Interface variants of a minibinder against a putative Mov34/MPN/PAD-1 protein

The site on this putative Mov34/MPN/PAD-1 protein from Alphaproteobacteria posed a mixed chemical problem. Nonpolar side chains lay among acidic and basic ones across helices and loops, so a binder had to cover greasy surface while accommodating nearby charges of both signs. Mutants of an 82-residue minibinder were each compared with the parent, meaning the best design up to that point. All structures and binding effects were computed, and none was tested by experiment.

Target sequence: MILSQADFDRLLDFTKQAHPEECCGLIVGDGETVERLMPSANISTGDKTKSFELDPKVRFELIRESGERSLMGFYHSHPNGNPFPSKTDRSMVYEPELLWVITTCKEIKAFRFNETNQDFEEIPIRVKL

Starting binder sequence: SAEERRERRREIVRRFARENARRVVAEHPPGATLDDVDPGILDAFLPPVAEIHRLAADPKEAQRLIILFLKVGAATIREAMQ

Predicted structure:
């Protein structure tokens, strides 16, 4: 996954601004290079320090603009500082073709879900100038 | 069966999405596109998140049903506005 320095910094800033709650949003691009972050309200009715739910308004906006071809995946933050998928994250893979980006206040990691292994595989993030 | 119950829940959501999409279409002039839809009307279109969570067997299925609602609704609107 290729990410601009500006978008890398925005993900850290979103995480810091939402802390101690999880932030979330959509990741839009060409399948390799991230072109746009689409921040979402966290509409979880549970404890937002440990859970997230994307607002469907954001996904509908994307469908309206261009359909779903440009949707690369989702991001959400872990305020506890752990940049790896939780047990809950693993149980919530409803679109295995989409990338998962997990942010903390200090780190960003990206994952692809491997359907054969039924688990996430870390993929490299490359920050472009 | 569990698969039959999942398919029944999907069909309920498809009907909801089509009915909601028909309301959106009825509130717009002929020849409008999905891009022309008033944002306030789009809020009325959006999936009934709380109802979908109550219908779904688990939170993962709830998300799949929300996505299904959005996709079916958008397709219905596009077809009707062409």
């Amino acid at each position: 996954m290729i990410l601009s320095q500006a978008d890398f910094d925005r993900l850290l800033d979103f995480t810091k601004q939402a802390h101690p709650e999880e932030c979330c949003g959509l990741i839009v691009g060409d399948g390799e290079t991230v072109e746009r972050l689409m921040p979402s309200a966290n509409i979880s009715t549970g404890d937002k320090t440990k859970s997230f739910e994307l607002d469907p308004k954001v996904r509908f906006e994307l469908i309206r603009e261009s359909g779903e071809r440009s949707l690369m995946g989702f991001y959400h933050s872990h305020p506890n500082g752990n940049p790896f998928p939780s047990k809950t994250d693993r149980s919530m893979v409803y679109e295995p073709e989409l990338l998962w980006v997990i942010t903390t206040c200090k780190e960003i990691k990206a994952f692809r879900f491997n359907e054969t292994n039924q688990d996430f595989e870390e993929i490299p993030i490359r920050v472009k100038l | 069966s569990a698969e039959e119950r999942r398919e029944r829940r999907r069909e309920i959501v498809r009907r909801f999405a089509r009915e909601n999409a028909r309301r959106v279409v009825a509130e717009h002039p002929p020849g409008a596109t999905l891009d022309d839809v008033d944002p306030g009307i789009l809020d009325a279109f959006l999936p009934p998140v709380a109802e979908i969570h109550r219908l779904a067997a688990d939170p993962k299925e709830a998300q799949r049903l929300i996505i299904l609602f959005l996709k079916v609704g958008a397709a219905t609107i596009r077809e009707a506005m062409q």

The first mutant, K60->E/K71->N, was a far poorer predicted binder than the starting design. On the binder's third helix, K60 had rested against target Y94, and K71 had formed a salt bridge with target E68 while lying near the like charge of target R59. The mutant could not be placed reliably on the target. Loss of the salt bridge may have contributed, but the two swaps were not separated.

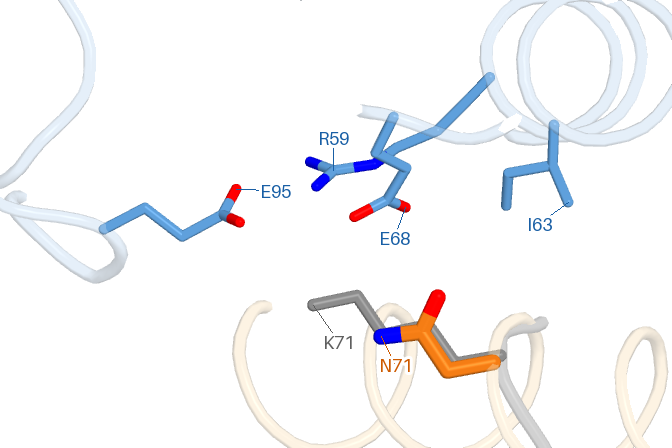
K71->N near target R59, I63, E68 and E95, with the mutant laid onto the parent's pose, the old side chain gray, the new one orange and target residues blue. Only one of the repeated predictions is pictured each time, with dashes for its possible hydrogen bonds; only those that persist from model to model count as bonds in the text.

With H53->E, in the binder's second helix, predicted affinity fell sharply. The histidine had touched target E53 and formed a hydrogen bond with it, whereas the mutant had no dependable binding geometry. A glutamate here would bring two carboxylates together, probably turning an attraction into a repulsion.

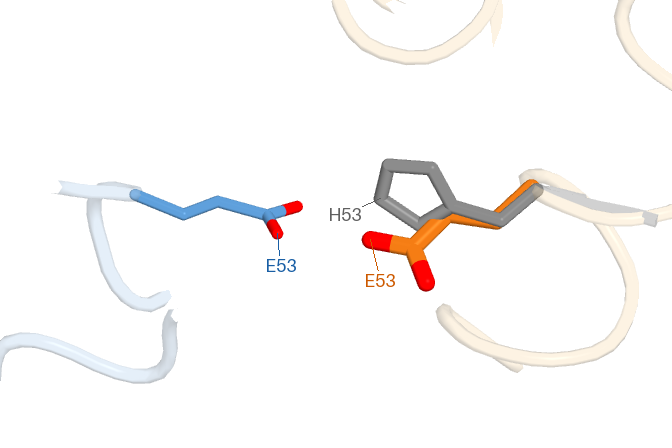
H53->E beside target E53, with the mutant laid onto the parent's pose.

The double mutant P47->I/L70->W greatly underperformed in silico. Binder P47 had contacted target P56, and binder L70 had nestled among target P56, R59 and F60. The mutant's placement was uncertain. Tryptophan may have been too bulky for the space that leucine filled, although replacing the proline could also have altered the second helix.

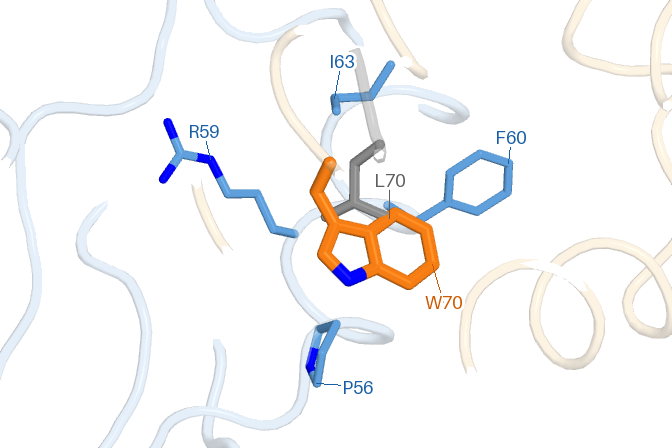
L70->W among target P56, R59, F60 and I63.

P59->L alone made a much poorer predicted binder. The proline, at the start of the binder's third helix, had lain against target M92, and no convincing complex emerged without it. Leucine is also nonpolar, so the position may have depended on proline's compact shape or its restraint of the backbone.

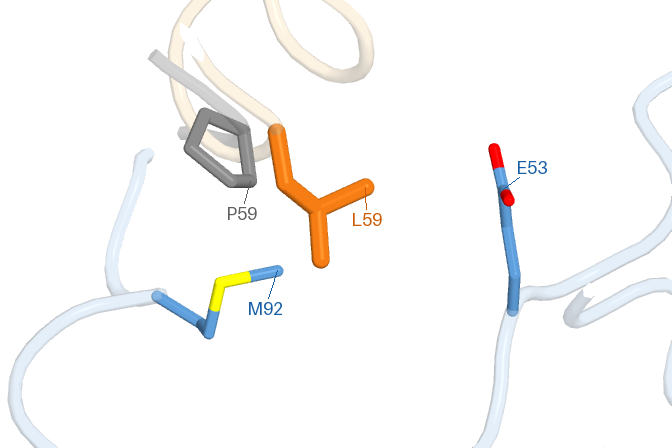
P59->L near target E53 and M92.

Predicted affinity fell steeply for D43->N/I67->D. Binder D43 had made a salt bridge with target K57, while binder I67 had fitted against target R59, Y94 and E95. The mutant had no trustworthy pose from which to read new contacts. One swap neutralized half of an ion pair and the other put a carboxylate in a packed position near a glutamate, so either could have been costly.

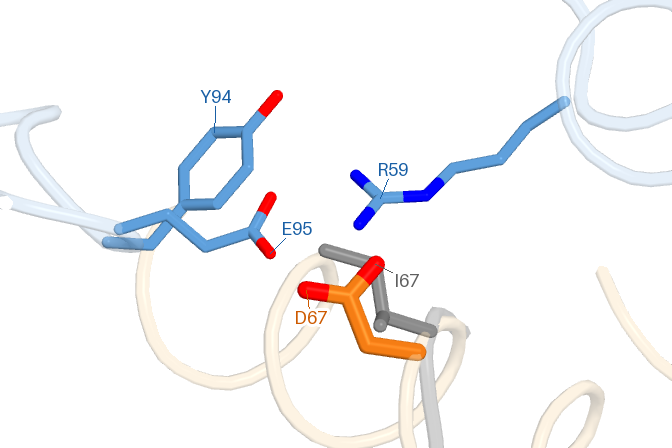
I67->D near target R59, Y94 and E95, with the mutant overlaid on the parent's pose.

The K60->F mutant underperformed the parent in silico by a wide margin. The phenylalanine met target T88, S91 and M92 instead of Y94. Binder K71 gained a salt bridge with target E95, but binder P59 lost target M92, and target E53 lost both its packing with binder H53 and its hydrogen bond with binder Q63. Accommodating the rigid ring appeared to disturb the neighboring contacts.

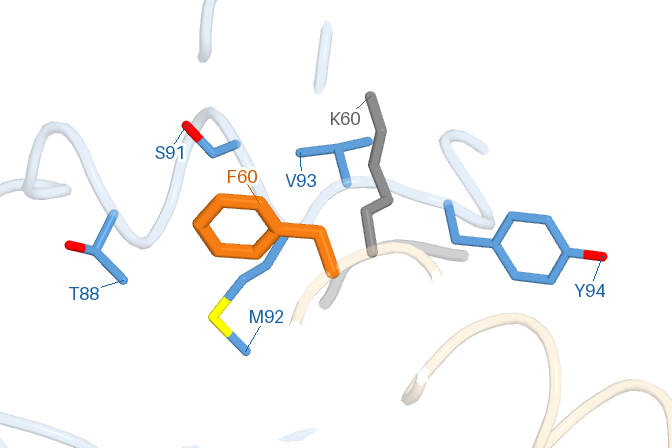
K60->F with target T88, S91, M92, V93 and Y94.

H53->R left predicted affinity about the same. Arginine replaced the histidine's hydrogen bond and packing with a salt bridge to target E53, while binder P47 and V49 lost touch with target P56 and I43, respectively. A cation evidently suited this acidic partner, though the lost packing may have offset any benefit. The parent kept its histidine.

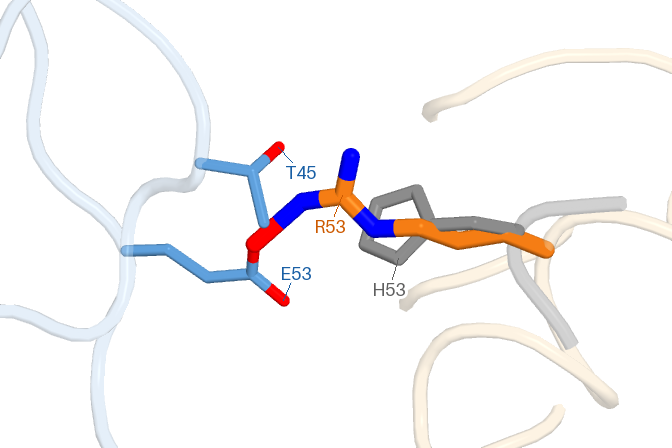
H53->R near target T45 and E53.

D35->A/L70->R was a far poorer predicted binder. Binder D35 had only grazed target R64, whereas binder L70 had been seated against target P56, R59 and F60. No reliable arrangement was found for the mutant. Placing a positive charge on that largely nonpolar patch, beside a target arginine, was a plausible cause, but the alanine's share was unknown.

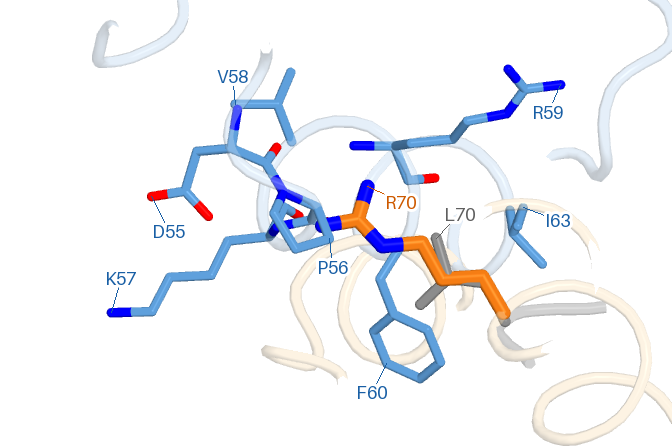
L70->R near target P56, R59, F60 and I63, with the mutant superimposed on the parent's pose.

Q63->R performed about as well as the parent in silico. The binder's glutamine had hydrogen-bonded to target E53 and leaned on both E53 and Y94. Arginine preserved that packing, formed a salt bridge with target E53, reached target M92 and hydrogen-bonded to the backbone of target F52. The cost of ordering and desolvating a long charged side chain may have canceled these gains, and the swap was not kept.

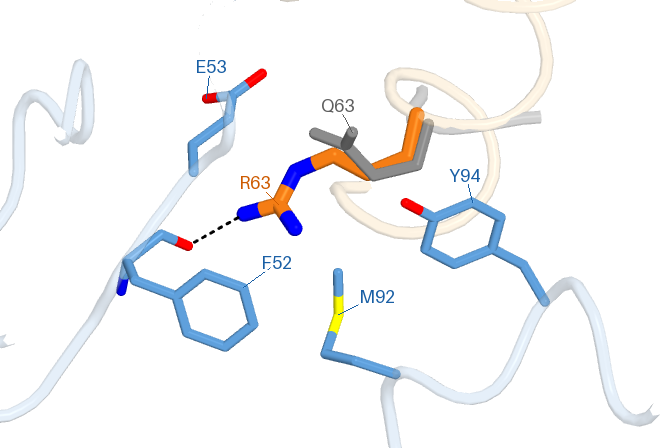
Q63->R with target F52, E53, M92 and Y94.

For L46->M/R78->V, the fall in predicted affinity was large. Methionine retained the leucine's contact with target K57 and added target F60. Binder R78 had hydrogen-bonded to the backbone of target I63, but valine made no lasting contact, and binder H53 also stopped packing against target E53. The missing hydrogen bond or valine's weak helix preference could have been responsible, although neither swap was examined alone.

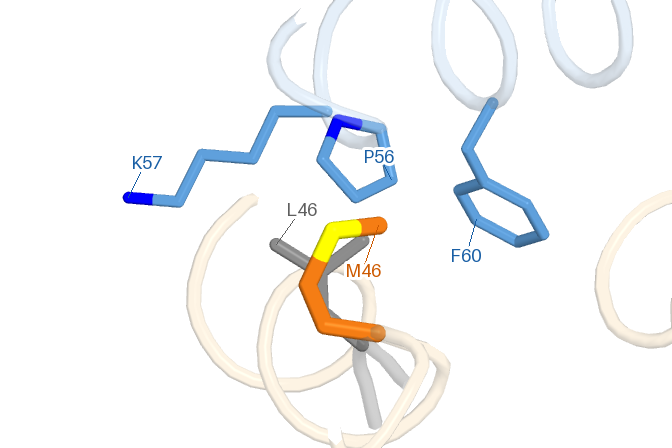
L46->M beside target P56, K57 and F60.

P39->D/I41->F outperformed the starting design in silico and became the parent. Neither original residue, both in the second helix, had engaged the target consistently, and neither did the new D39. F41, however, settled against target F60. Binder D38 gained packing with target F60 and a salt bridge with target R64, and binder L42 reached target K57. Further along, binder F45, L46 and P47 lost their contacts with target F60, K57 and P56, respectively. Contact thus shifted toward the start of the helix, perhaps through aromatic pairing, a backbone freed of proline, or both.

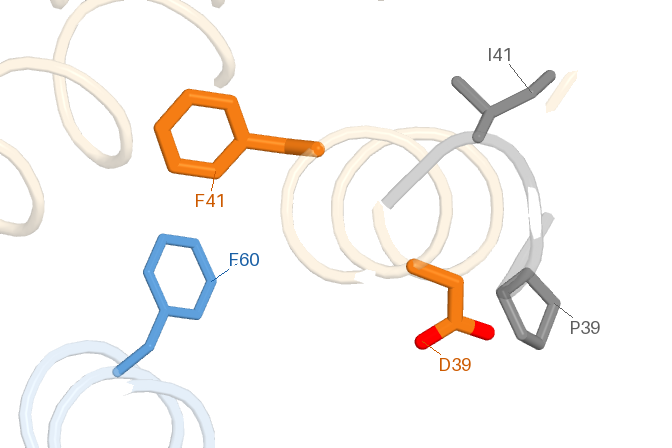
I41->F and P39->D with target F60, the old binder laid onto the new pose.

Predicted affinity rose with L46->D/R64->L, and both swaps were carried forward. By then binder L46 only brushed target I43, and the aspartate made no persistent contact. At binder position 64, leucine gave up the arginine's hydrogen bond to the backbone of target Y94 but still lay against that tyrosine. A nonpolar partner for the ring and a polar residue at a disengaged position were chemically reasonable, but the contacts alone did not explain the gain.

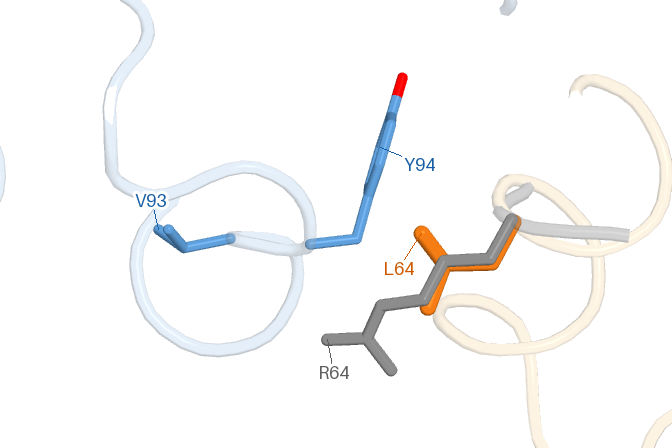
R64->L next to target V93 and Y94.

I66->W/L70->V was a poorer predicted binder than this new parent. Tryptophan contacted target P56 as isoleucine had, while valine kept target P56, R59 and F60 but no longer reached I63. Around target R64, binder D35 and D39 gained salt bridges as binder L34 and A74 lost their contacts. The shorter valine may have left its patch underfilled, though the tryptophan's bulk could also have mattered.

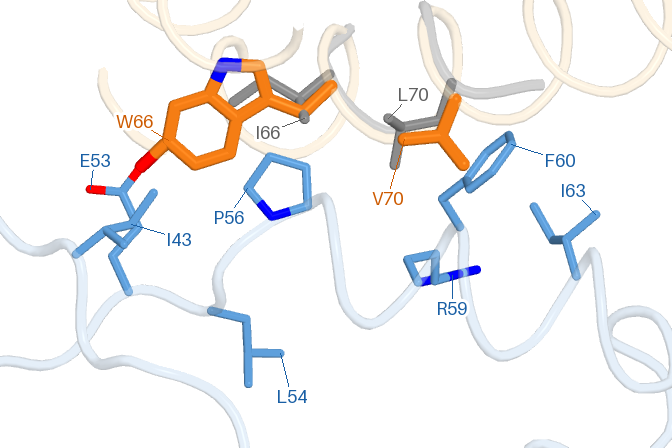
L70->V and I66->W near target P56, R59, F60 and I63.

With K60->V, predicted affinity was essentially unchanged, and the parent was retained. Valine maintained the lysine's contact with target Y94 and also touched target M92. A positive charge therefore seemed unnecessary here, at least in this parent. Unlike the earlier phenylalanine, the small side chain stayed on the tyrosine, which may explain why it was tolerated.

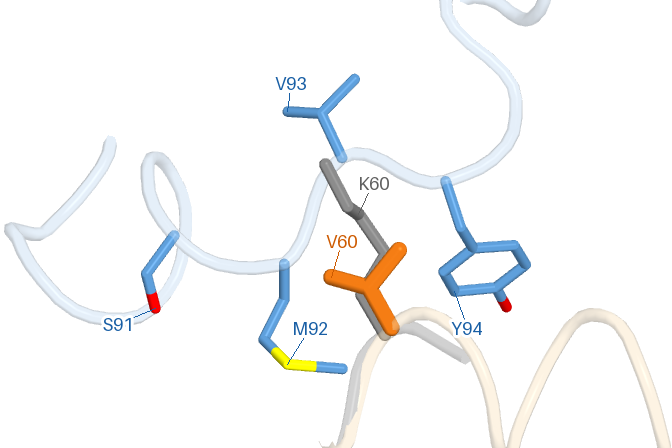
K60->V with target S91, M92, V93 and Y94.

The single swap L42->S gave a better predicted binder, which became the parent. Leucine had contacted target K57 and F60, whereas serine touched only F60. Binder D35 gained a salt bridge and a backbone hydrogen bond with target R64. Meanwhile, binder L34 lost target R64, binder A74 lost target F60 and R64, and binder D39 came near the like charge of target E61. The smaller side chain may have let the second helix settle more favorably. The D35 contacts were no guarantee by themselves, since they had also appeared in I66->W/L70->V.

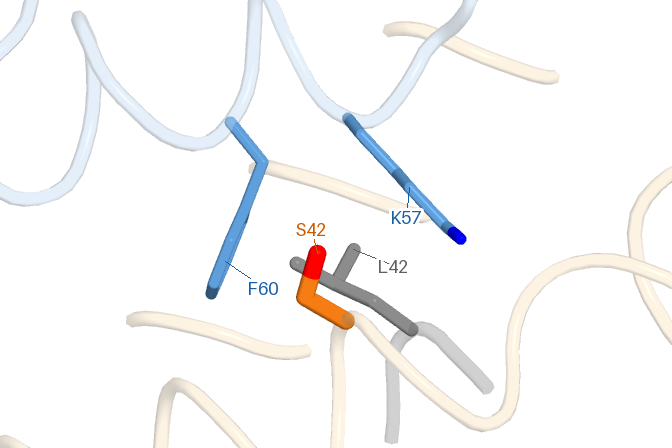
L42->S beside target K57 and F60.

F45->M/H53->Y roughly matched the parent in silico and was not adopted. Methionine covered target P56, K57 and F60 as phenylalanine had, and tyrosine kept a hydrogen bond to target E53 while adding packing there. Binder D46 gained a salt bridge with target K57 and binder R78 a hydrogen bond to the backbone of target R64, but binder Q63 lost its packing with target E53. Each replacement appeared to preserve the role of the original residue.

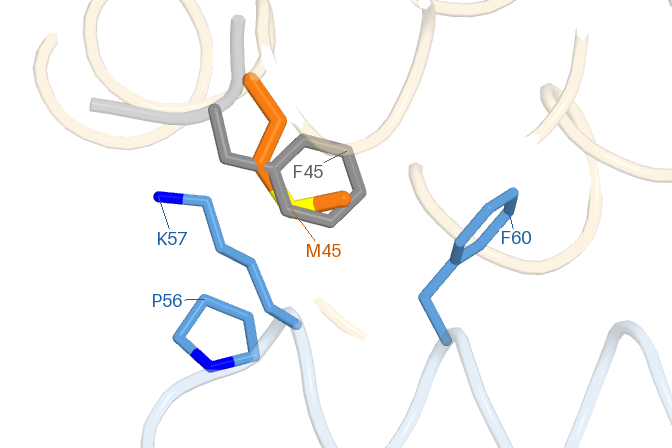
F45->M against target P56, K57 and F60.

L64->M made no appreciable difference to predicted affinity, so leucine stayed. Both side chains rested on target Y94, suggesting that either medium-sized nonpolar residue could cover the ring.

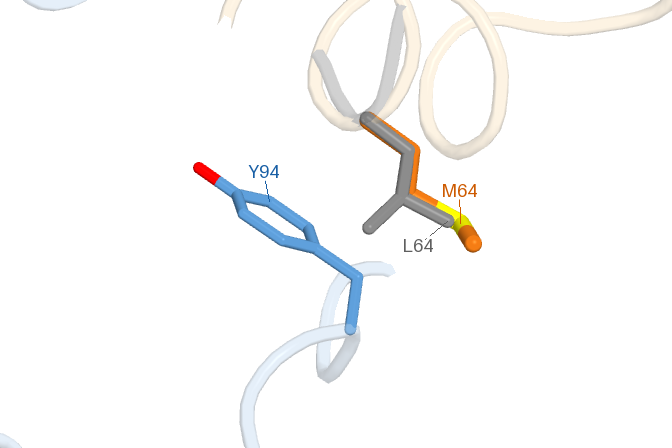
L64->M next to target Y94.

The best design overall carried P39->D/I41->F/L42->S/L46->D/R64->L. It was a far better predicted binder than the start, and its interface was modeled with confidence.

Final binder sequence: SAEERRERRREIVRRFARENARRVVAEHPPGATLDDVDDGFSDAFDPPVAEIHRLAADPKEAQLLIILFLKVGAATIREAMQ

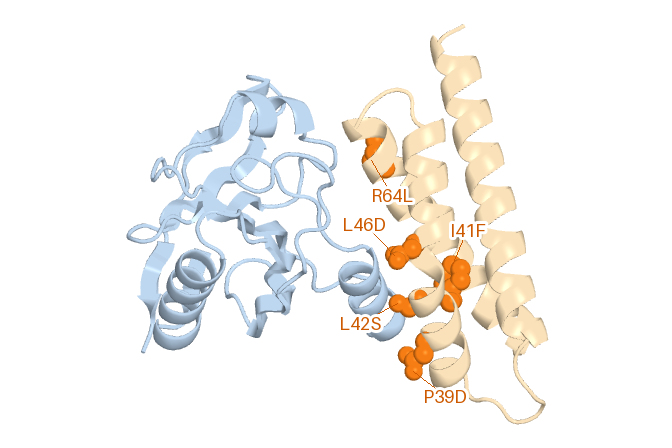
The whole final complex, with the target pale blue, the binder pale orange and the side chains that differ from the start as orange spheres.

Taken together, the predictions favored well-fitted nonpolar cover on two target patches. Around target P56 and F60, this came from binder F41, F45, V49 and L70, with a small serine preferred over leucine at position 42. Around target M92 and Y94, it came from binder P59, L64 and I67, with lysine or valine at position 60. Polar contacts bordered these patches. Target E53 was suited by hydrogen-bond donors or cations at binder positions 53 and 63, target R64 paired with binder D35, D38 and D39, and target E68 paired with binder K71.

The predictions disfavored glutamate at binder position 53, leucine at 59 and phenylalanine at 60. Less certainly, because these swaps came in pairs, they argued against charging or resizing binder L70, placing an acid at 67, or removing K71 or R78. Added contacts alone did not ensure higher predicted affinity, particularly when neighboring ones were lost.